Biochemist: The target is a bacterial DUF4160 domain-containing protein, possibly just one domain of it, and the binder is a nanobody.

Target sequence: MGKVESFNLDGLDLFFNSHDHWPPHFHVRKPGQWEIRVFFLLCNQENGLNFQVKWPANAKISSKEKKQILDHVLANRSTLLIEWEAKVCTWEN

Starting nanobody: QLQLVESGGGLVQAGGSMRLSCAASRNIDIYQMGWHRQAPGKQRELVAKIVVEYTRYADSVKGRFTISRDNTKNTVYLQMNSLKVEDTAVYYCAAYDPKLDETYWGQGTQVTVSS

The predicted pose of the binder on its target:
């Protein structure tokens, strides 16, 4: 696992898996509470944070947390992509 | 409800070229778009996919096929060059919504490559 270095958010772990699936994404973990996949190329102001819950099924990500993640993704999209390209090996399909 | 409509299929001689189009009923900025194909008696297989500018291709079509998109027209294209008889299949446009982990499919368009 490689730490996301494009930005930090207090209380959240941001990382890439060294082997992962398309489309390009990083993981956000709130320790002990939840983990989501953020598809940063597909995030925008109109549609908001594009994410999928990894665990738990009933994860409660607050509106404040979603906005913080979204704002940083939009501000750092190009550097996130550079990091993803350097750190992630994708499997077929 | 995302709707996808393929067009551009038909009959072409081996060595020829063909361009498929996929018109989406809404903006495609939130989807991974792609083309799949299903030959008679075979399972549906990925041909190409695109997210923003990033593309991936099946090995069997690399260097011959090009996926592209025009966001202003909500349209994805597949340019197929140097066509072979084994490229004969029904080609399907797909939109993958990673947020929902759901795929939307078009109805398909037939491509037939004759020798």

Where is the site?

Structural biologist: It spans target loop residues such as W22, P23, F39 and N47, helix residues including L41, L42 and L81, and strand residues F51 and Q52. Numbering is sequential along each chain, without an antibody scheme. All structures and binding outcomes here are computed predictions, not measurements.

Biochemist: The first step makes the nanobody substitutions Y54->G in CDR2 and P98->Y in CDR3. What happens?

Structural biologist: Predicted affinity decreases sharply, so the starting design remains the current lead. There, Y54 rests against target W22 and L81, and P98 against target P23, F39 and L42. The variant cannot be placed reliably, so its contacts are unknown.

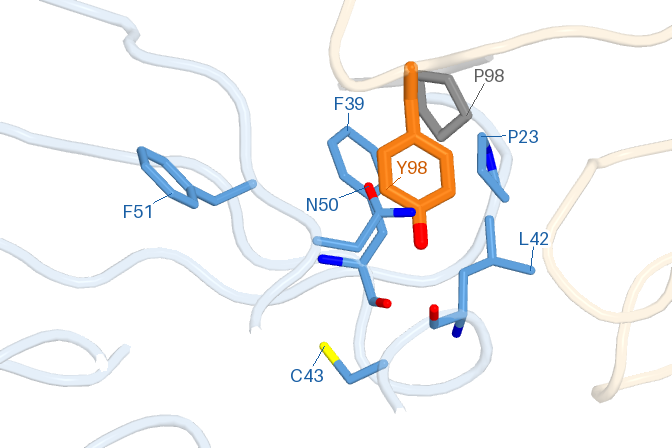
P98->Y laid onto the earlier pose, with the old side chain gray, the new one orange, and target residues including P23, F39 and L42 blue. Here and below, any dashes link polar atoms that lie close in one sampled model; the text counts only contacts that most of the models share.

Biochemist: What about I30->L and Q32->E in CDR1?

Structural biologist: Predicted affinity increases, and both carry forward. L30 keeps the contact with target N47 and adds L42. E32 settles against target W22 and P23, which glutamine only grazed, although binder V51 loses target L41. A closer fit at either position could explain the gain.

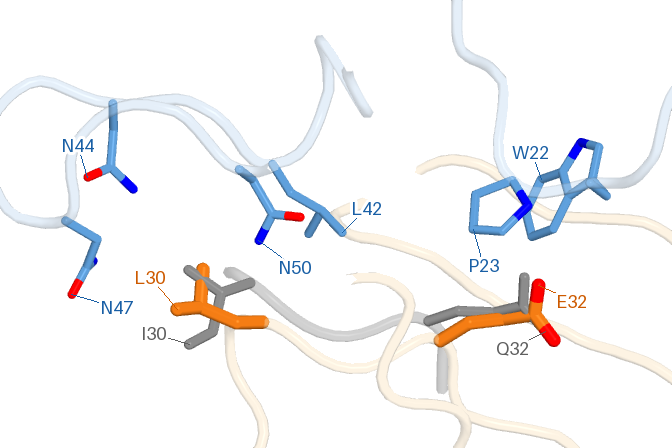
I30->L and Q32->E with target W22, P23, L42 and N47.

Biochemist: And I50->V with Y54->S in CDR2?

Structural biologist: The pair scores far below the current lead. Position 50 only brushes target W22 either way. Y54 lies against target L41 and L81 in the lead, whereas serine hardly reaches them, so lost hydrophobic packing may contribute.

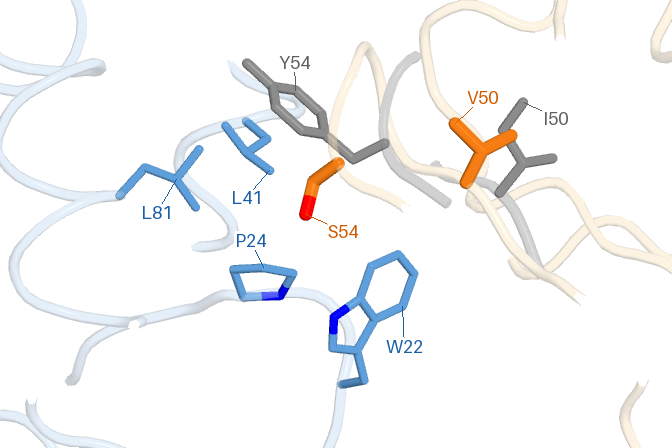
Y54->S and I50->V with target W22, P24, L41 and L81.

Biochemist: How does D29->N in CDR1 fare with I50->H?

Structural biologist: It underperforms badly in silico. Before and after, position 29 merely skims target L42 and position 50 target W22, so the contacts do not explain the drop.

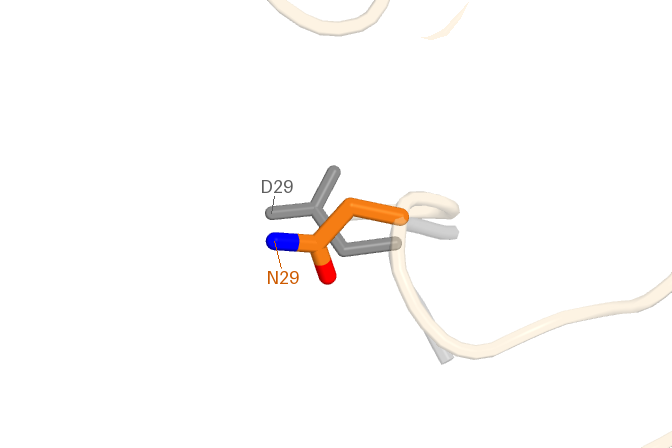
D29->N, with no target residue close enough to draw.

Biochemist: What do D97->L and K99->S do in CDR3?

Structural biologist: The predicted effect is positive, and both join the current lead. Neither residue at 97 holds a target contact, and S99, like the lysine, only grazes target N50, F51 and Q52. Removing two charges might suit the loop, but the contacts offer no clear cause.

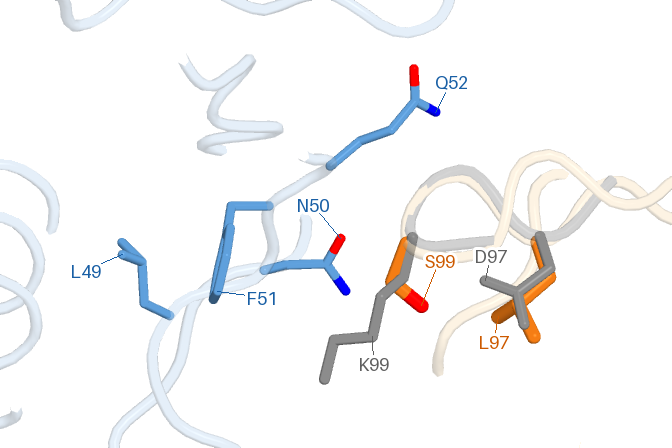
K99->S and D97->L with target L49, N50, F51 and Q52.

Biochemist: What about Y54->Q with P98->I?

Structural biologist: Predicted affinity is much lower. Q54 still meets target L41 and L81. I98 keeps the backbone hydrogen bond that proline makes to target Q52, but loses L42. Binder E32 and Y96 also lose target P23, suggesting that the pair disturbs the surrounding fit.

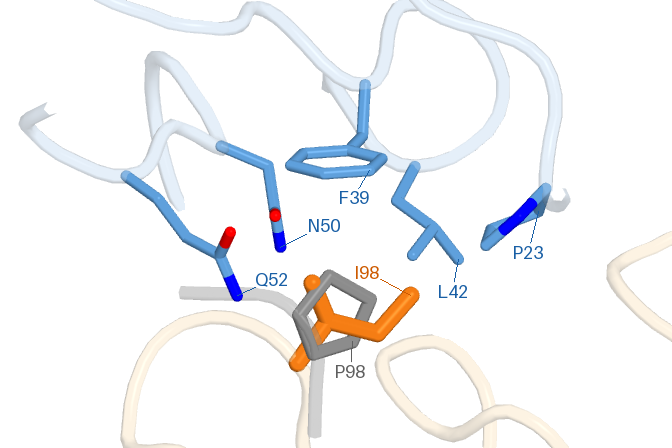
P98->I with target P23, F39, L42 and Q52.

Biochemist: And D29->E alone?

Structural biologist: Predicted affinity is essentially unchanged, and the lead keeps D29. Aspartate barely reaches target L42. The longer glutamate approaches the like-charged target E46, at no evident net cost.

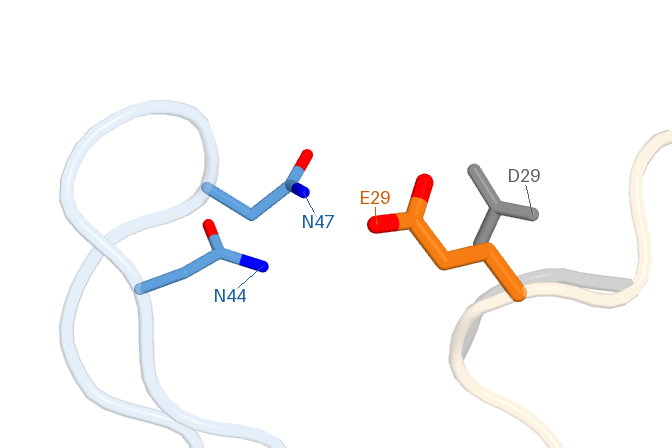
D29->E with target N44 and N47.

Biochemist: The next step pairs P98->G with D101->P in CDR3.

Structural biologist: That scores far below the current lead. P98 normally fits against target P23, F39 and L42, and D101 against target Q52, but the variant has no dependable pose. Glycine loosens a backbone and proline restricts it, so the loop may change shape.

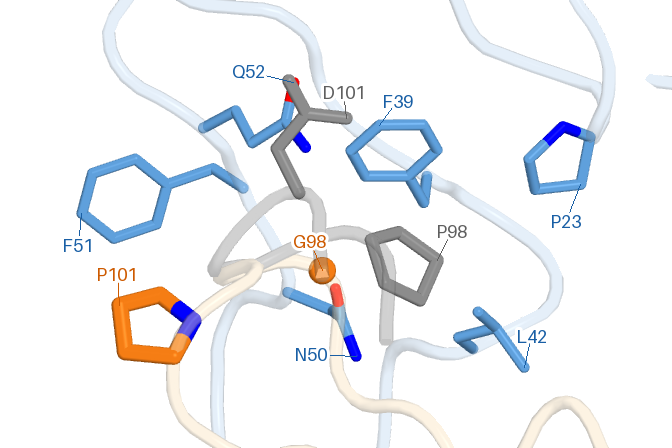
P98->G and D101->P with target P23, F39, L42 and Q52.

Biochemist: How about Y54->M with R56->N in CDR2?

Structural biologist: It scores about level with the current lead and is not kept. M54 trades target L41 and L81 for W22, P24 and W84, while binder V52 picks up L41. N56 lies against target W22 as arginine did. Flexible, nonpolar methionine may supply alternative packing.

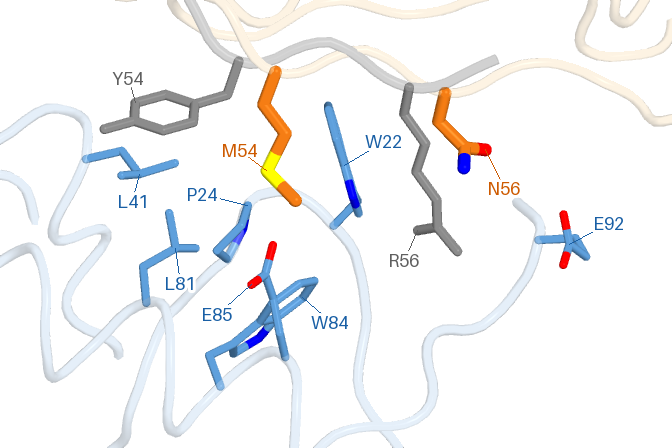
Y54->M and R56->N with target W22, P24, L41, L81 and W84.

Biochemist: What does I50->L do by itself?

Structural biologist: Predicted affinity decreases. The faint contact with target W22 disappears, while binder V51 gains target L41. With so little direct contact, isoleucine may matter mainly for supporting CDR2.

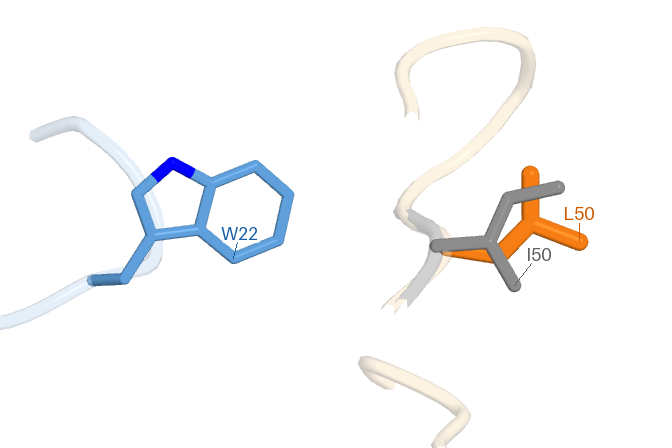
I50->L with target W22.

Biochemist: And L30->D with P98->A?

Structural biologist: The predicted effect is strongly negative. D30 only grazes target N47, where leucine packed. A98 retains target P23 and F39 but loses L42 and the backbone hydrogen bond to Q52. Either substitution could be responsible.

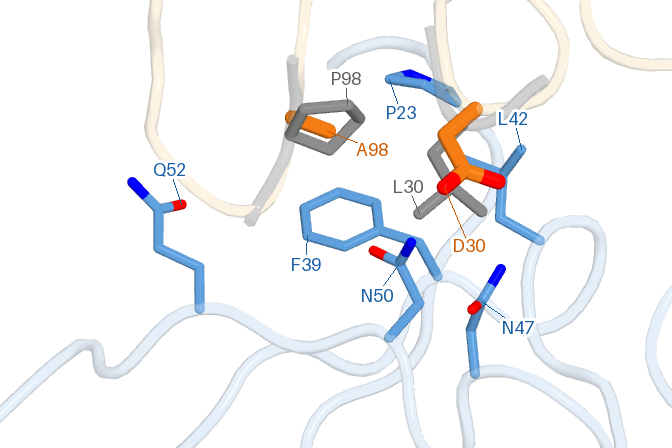
P98->A and L30->D with target P23, F39, L42, N47 and Q52.

Biochemist: What follows from V52->A and Y54->G in CDR2?

Structural biologist: Predicted affinity decreases steeply. A52 sits closer to target L41 than valine did, but glycine gives up the tyrosine's packing against target L41 and L81. The pose shifts and binder P98 loses target P23, perhaps because the trimmed CDR2 no longer braces the nanobody.

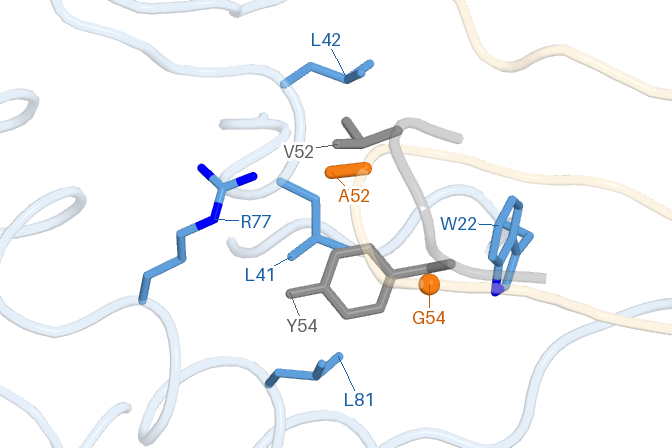
Y54->G and V52->A with target W22, L41, L42 and L81.

Biochemist: What about E32->V with V52->Y?

Structural biologist: It underperforms heavily in silico. V32 keeps target W22 and P23, Y52 gains target L41, and binder Y54 hydrogen-bonds to target E85. However, binder Y96 and P98 lose target P23, and D101 loses target Q52. The CDR2 gains may come at CDR3's expense.

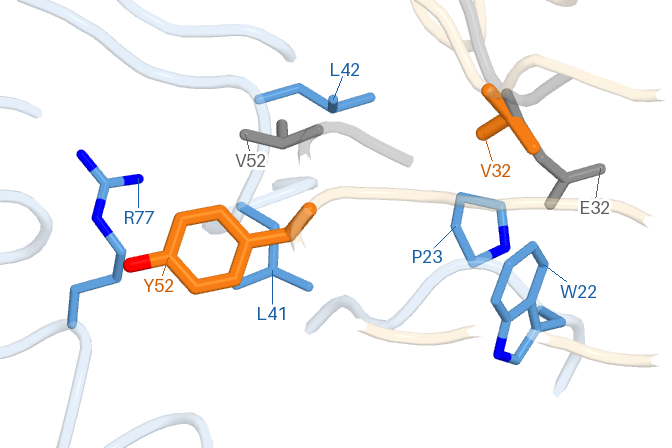
E32->V and V52->Y with target W22, P23, L41 and L42.

Biochemist: And L30->H with Y54->W?

Structural biologist: Predicted affinity is far lower. H30 adds a hydrogen bond to target N47 and a backbone one to N50, and W54 keeps target L41 and L81. Yet binder P98 again loses target P23, and D101 target Q52. The new bonds apparently cannot compensate.

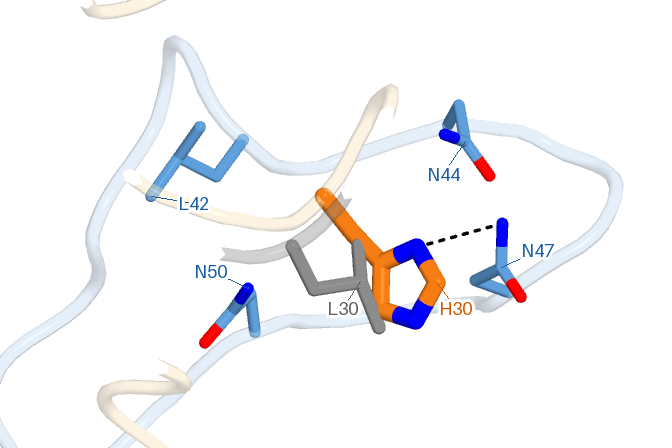
L30->H with target L42, N44, N47 and N50.

Biochemist: How do K49->V and Y54->I fare in CDR2?

Structural biologist: They score far below the current lead. V49 still meets target W22 but cannot form lysine's salt bridge to target E92. I54 retains target L41 and L81, while binder E32 and V51 lose target P23. Both charge and shape could matter.

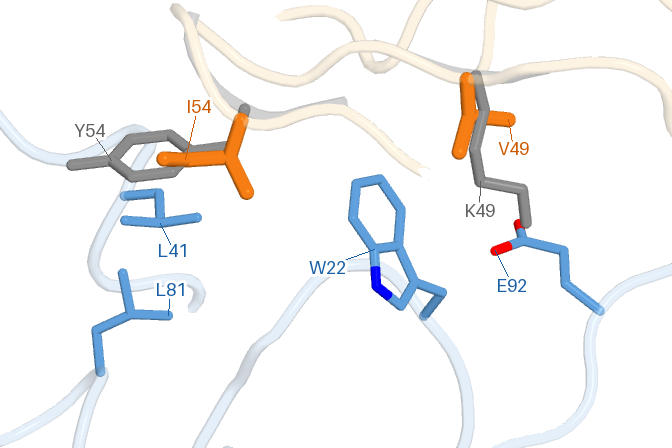
Y54->I and K49->V with target W22, L41, L81 and E92.

Biochemist: What about E53->D in CDR2?

Structural biologist: It outperforms the current lead in silico and is kept. Neither residue has a lasting target contact, but neighbouring binder Y54 gains packing against target W22, P24 and W84. The charge is the same, so the shorter side chain may let the loop seat that tyrosine better.

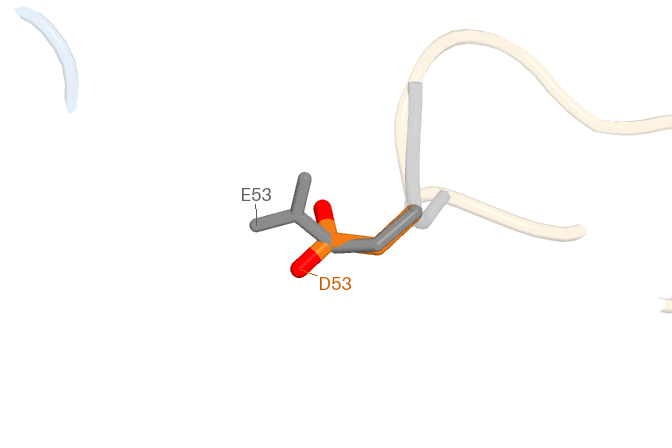
E53->D, with no target residue close enough to draw.

Biochemist: And K49->M with D101->L?

Structural biologist: Predicted affinity decreases greatly. M49 keeps target W22, and L101 presses against target Q52, which aspartate only brushes in this lead. Binder V51 exchanges target P23 for L41. Losing lysine's charge may hurt, though this lead shows no steady salt bridge there.

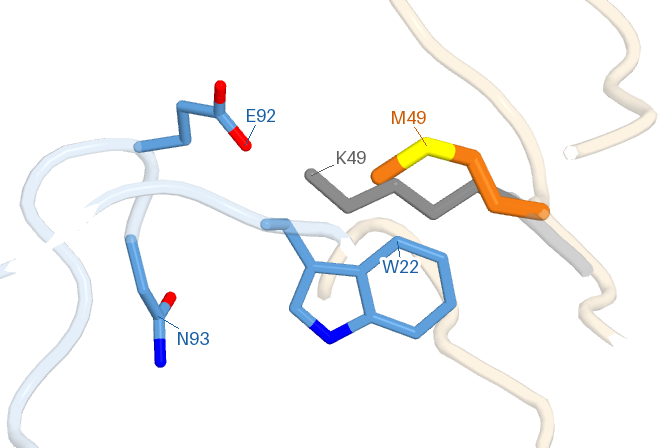
K49->M with target W22, E92 and N93.

Biochemist: What does Y54->E do together with Y96->H in CDR3?

Structural biologist: The predicted effect is negative. E54 keeps target L41 and L81 but loses W22, P24 and W84, and a hydrogen bond to target E85 gives way to probable charge repulsion. H96 loses tyrosine's contact with target P23 and its hydrogen bond to Q52. Binder P98's backbone bond to Q52 goes too.

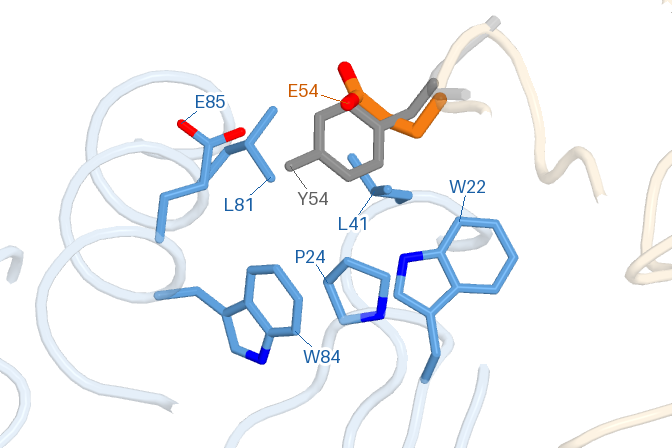
Y54->E with target W22, P24, L41, L81, W84 and E85.

Biochemist: Which design is best overall?

Structural biologist: The one carrying I30->L, Q32->E, E53->D, D97->L and K99->S. Its predicted affinity is far higher than the starting design's, and its interface is modelled confidently.

Final nanobody: QLQLVESGGGLVQAGGSMRLSCAASRNIDLYEMGWHRQAPGKQRELVAKIVVDYTRYADSVKGRFTISRDNTKNTVYLQMNSLKVEDTAVYYCAAYLPSLDETYWGQGTQVTVSS

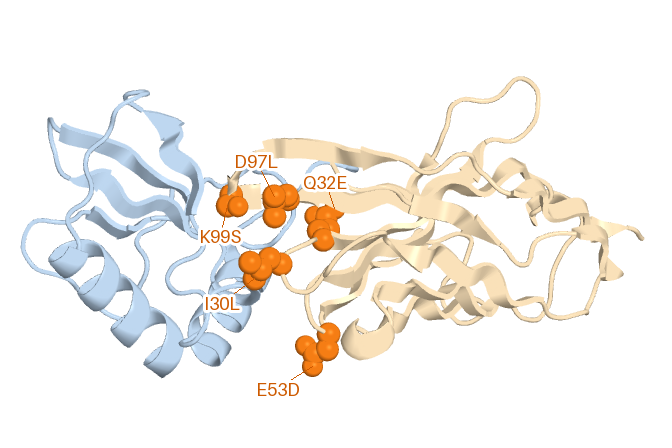
The whole final complex, with the target pale blue, the binder pale orange, and side chains that differ from the start as orange spheres.

Biochemist: So what does this target want from a binder?

Structural biologist: The predictions favor close packing around target W22 and P23. Binder E32, K49, V51, Y54 and R56 surround W22, while V51, Y96 and P98 cover P23. At binder position 54, tyrosine offers both a broad hydrophobic face and a hydrogen bond to target E85, though methionine is tolerated alongside N56. Compact P98 fits target F39 and L42 and, like Y96, hydrogen-bonds to target Q52. Binder L30 rests on target N47, and R56 hydrogen-bonds to target T90.

Behind the interface, they favor binder I50, D53 and the pair L97 and S99. They disfavor small or acidic residues at 54, replacing P98 or K49, and gaining contacts elsewhere while losing target P23, although those warnings all rest on paired substitutions.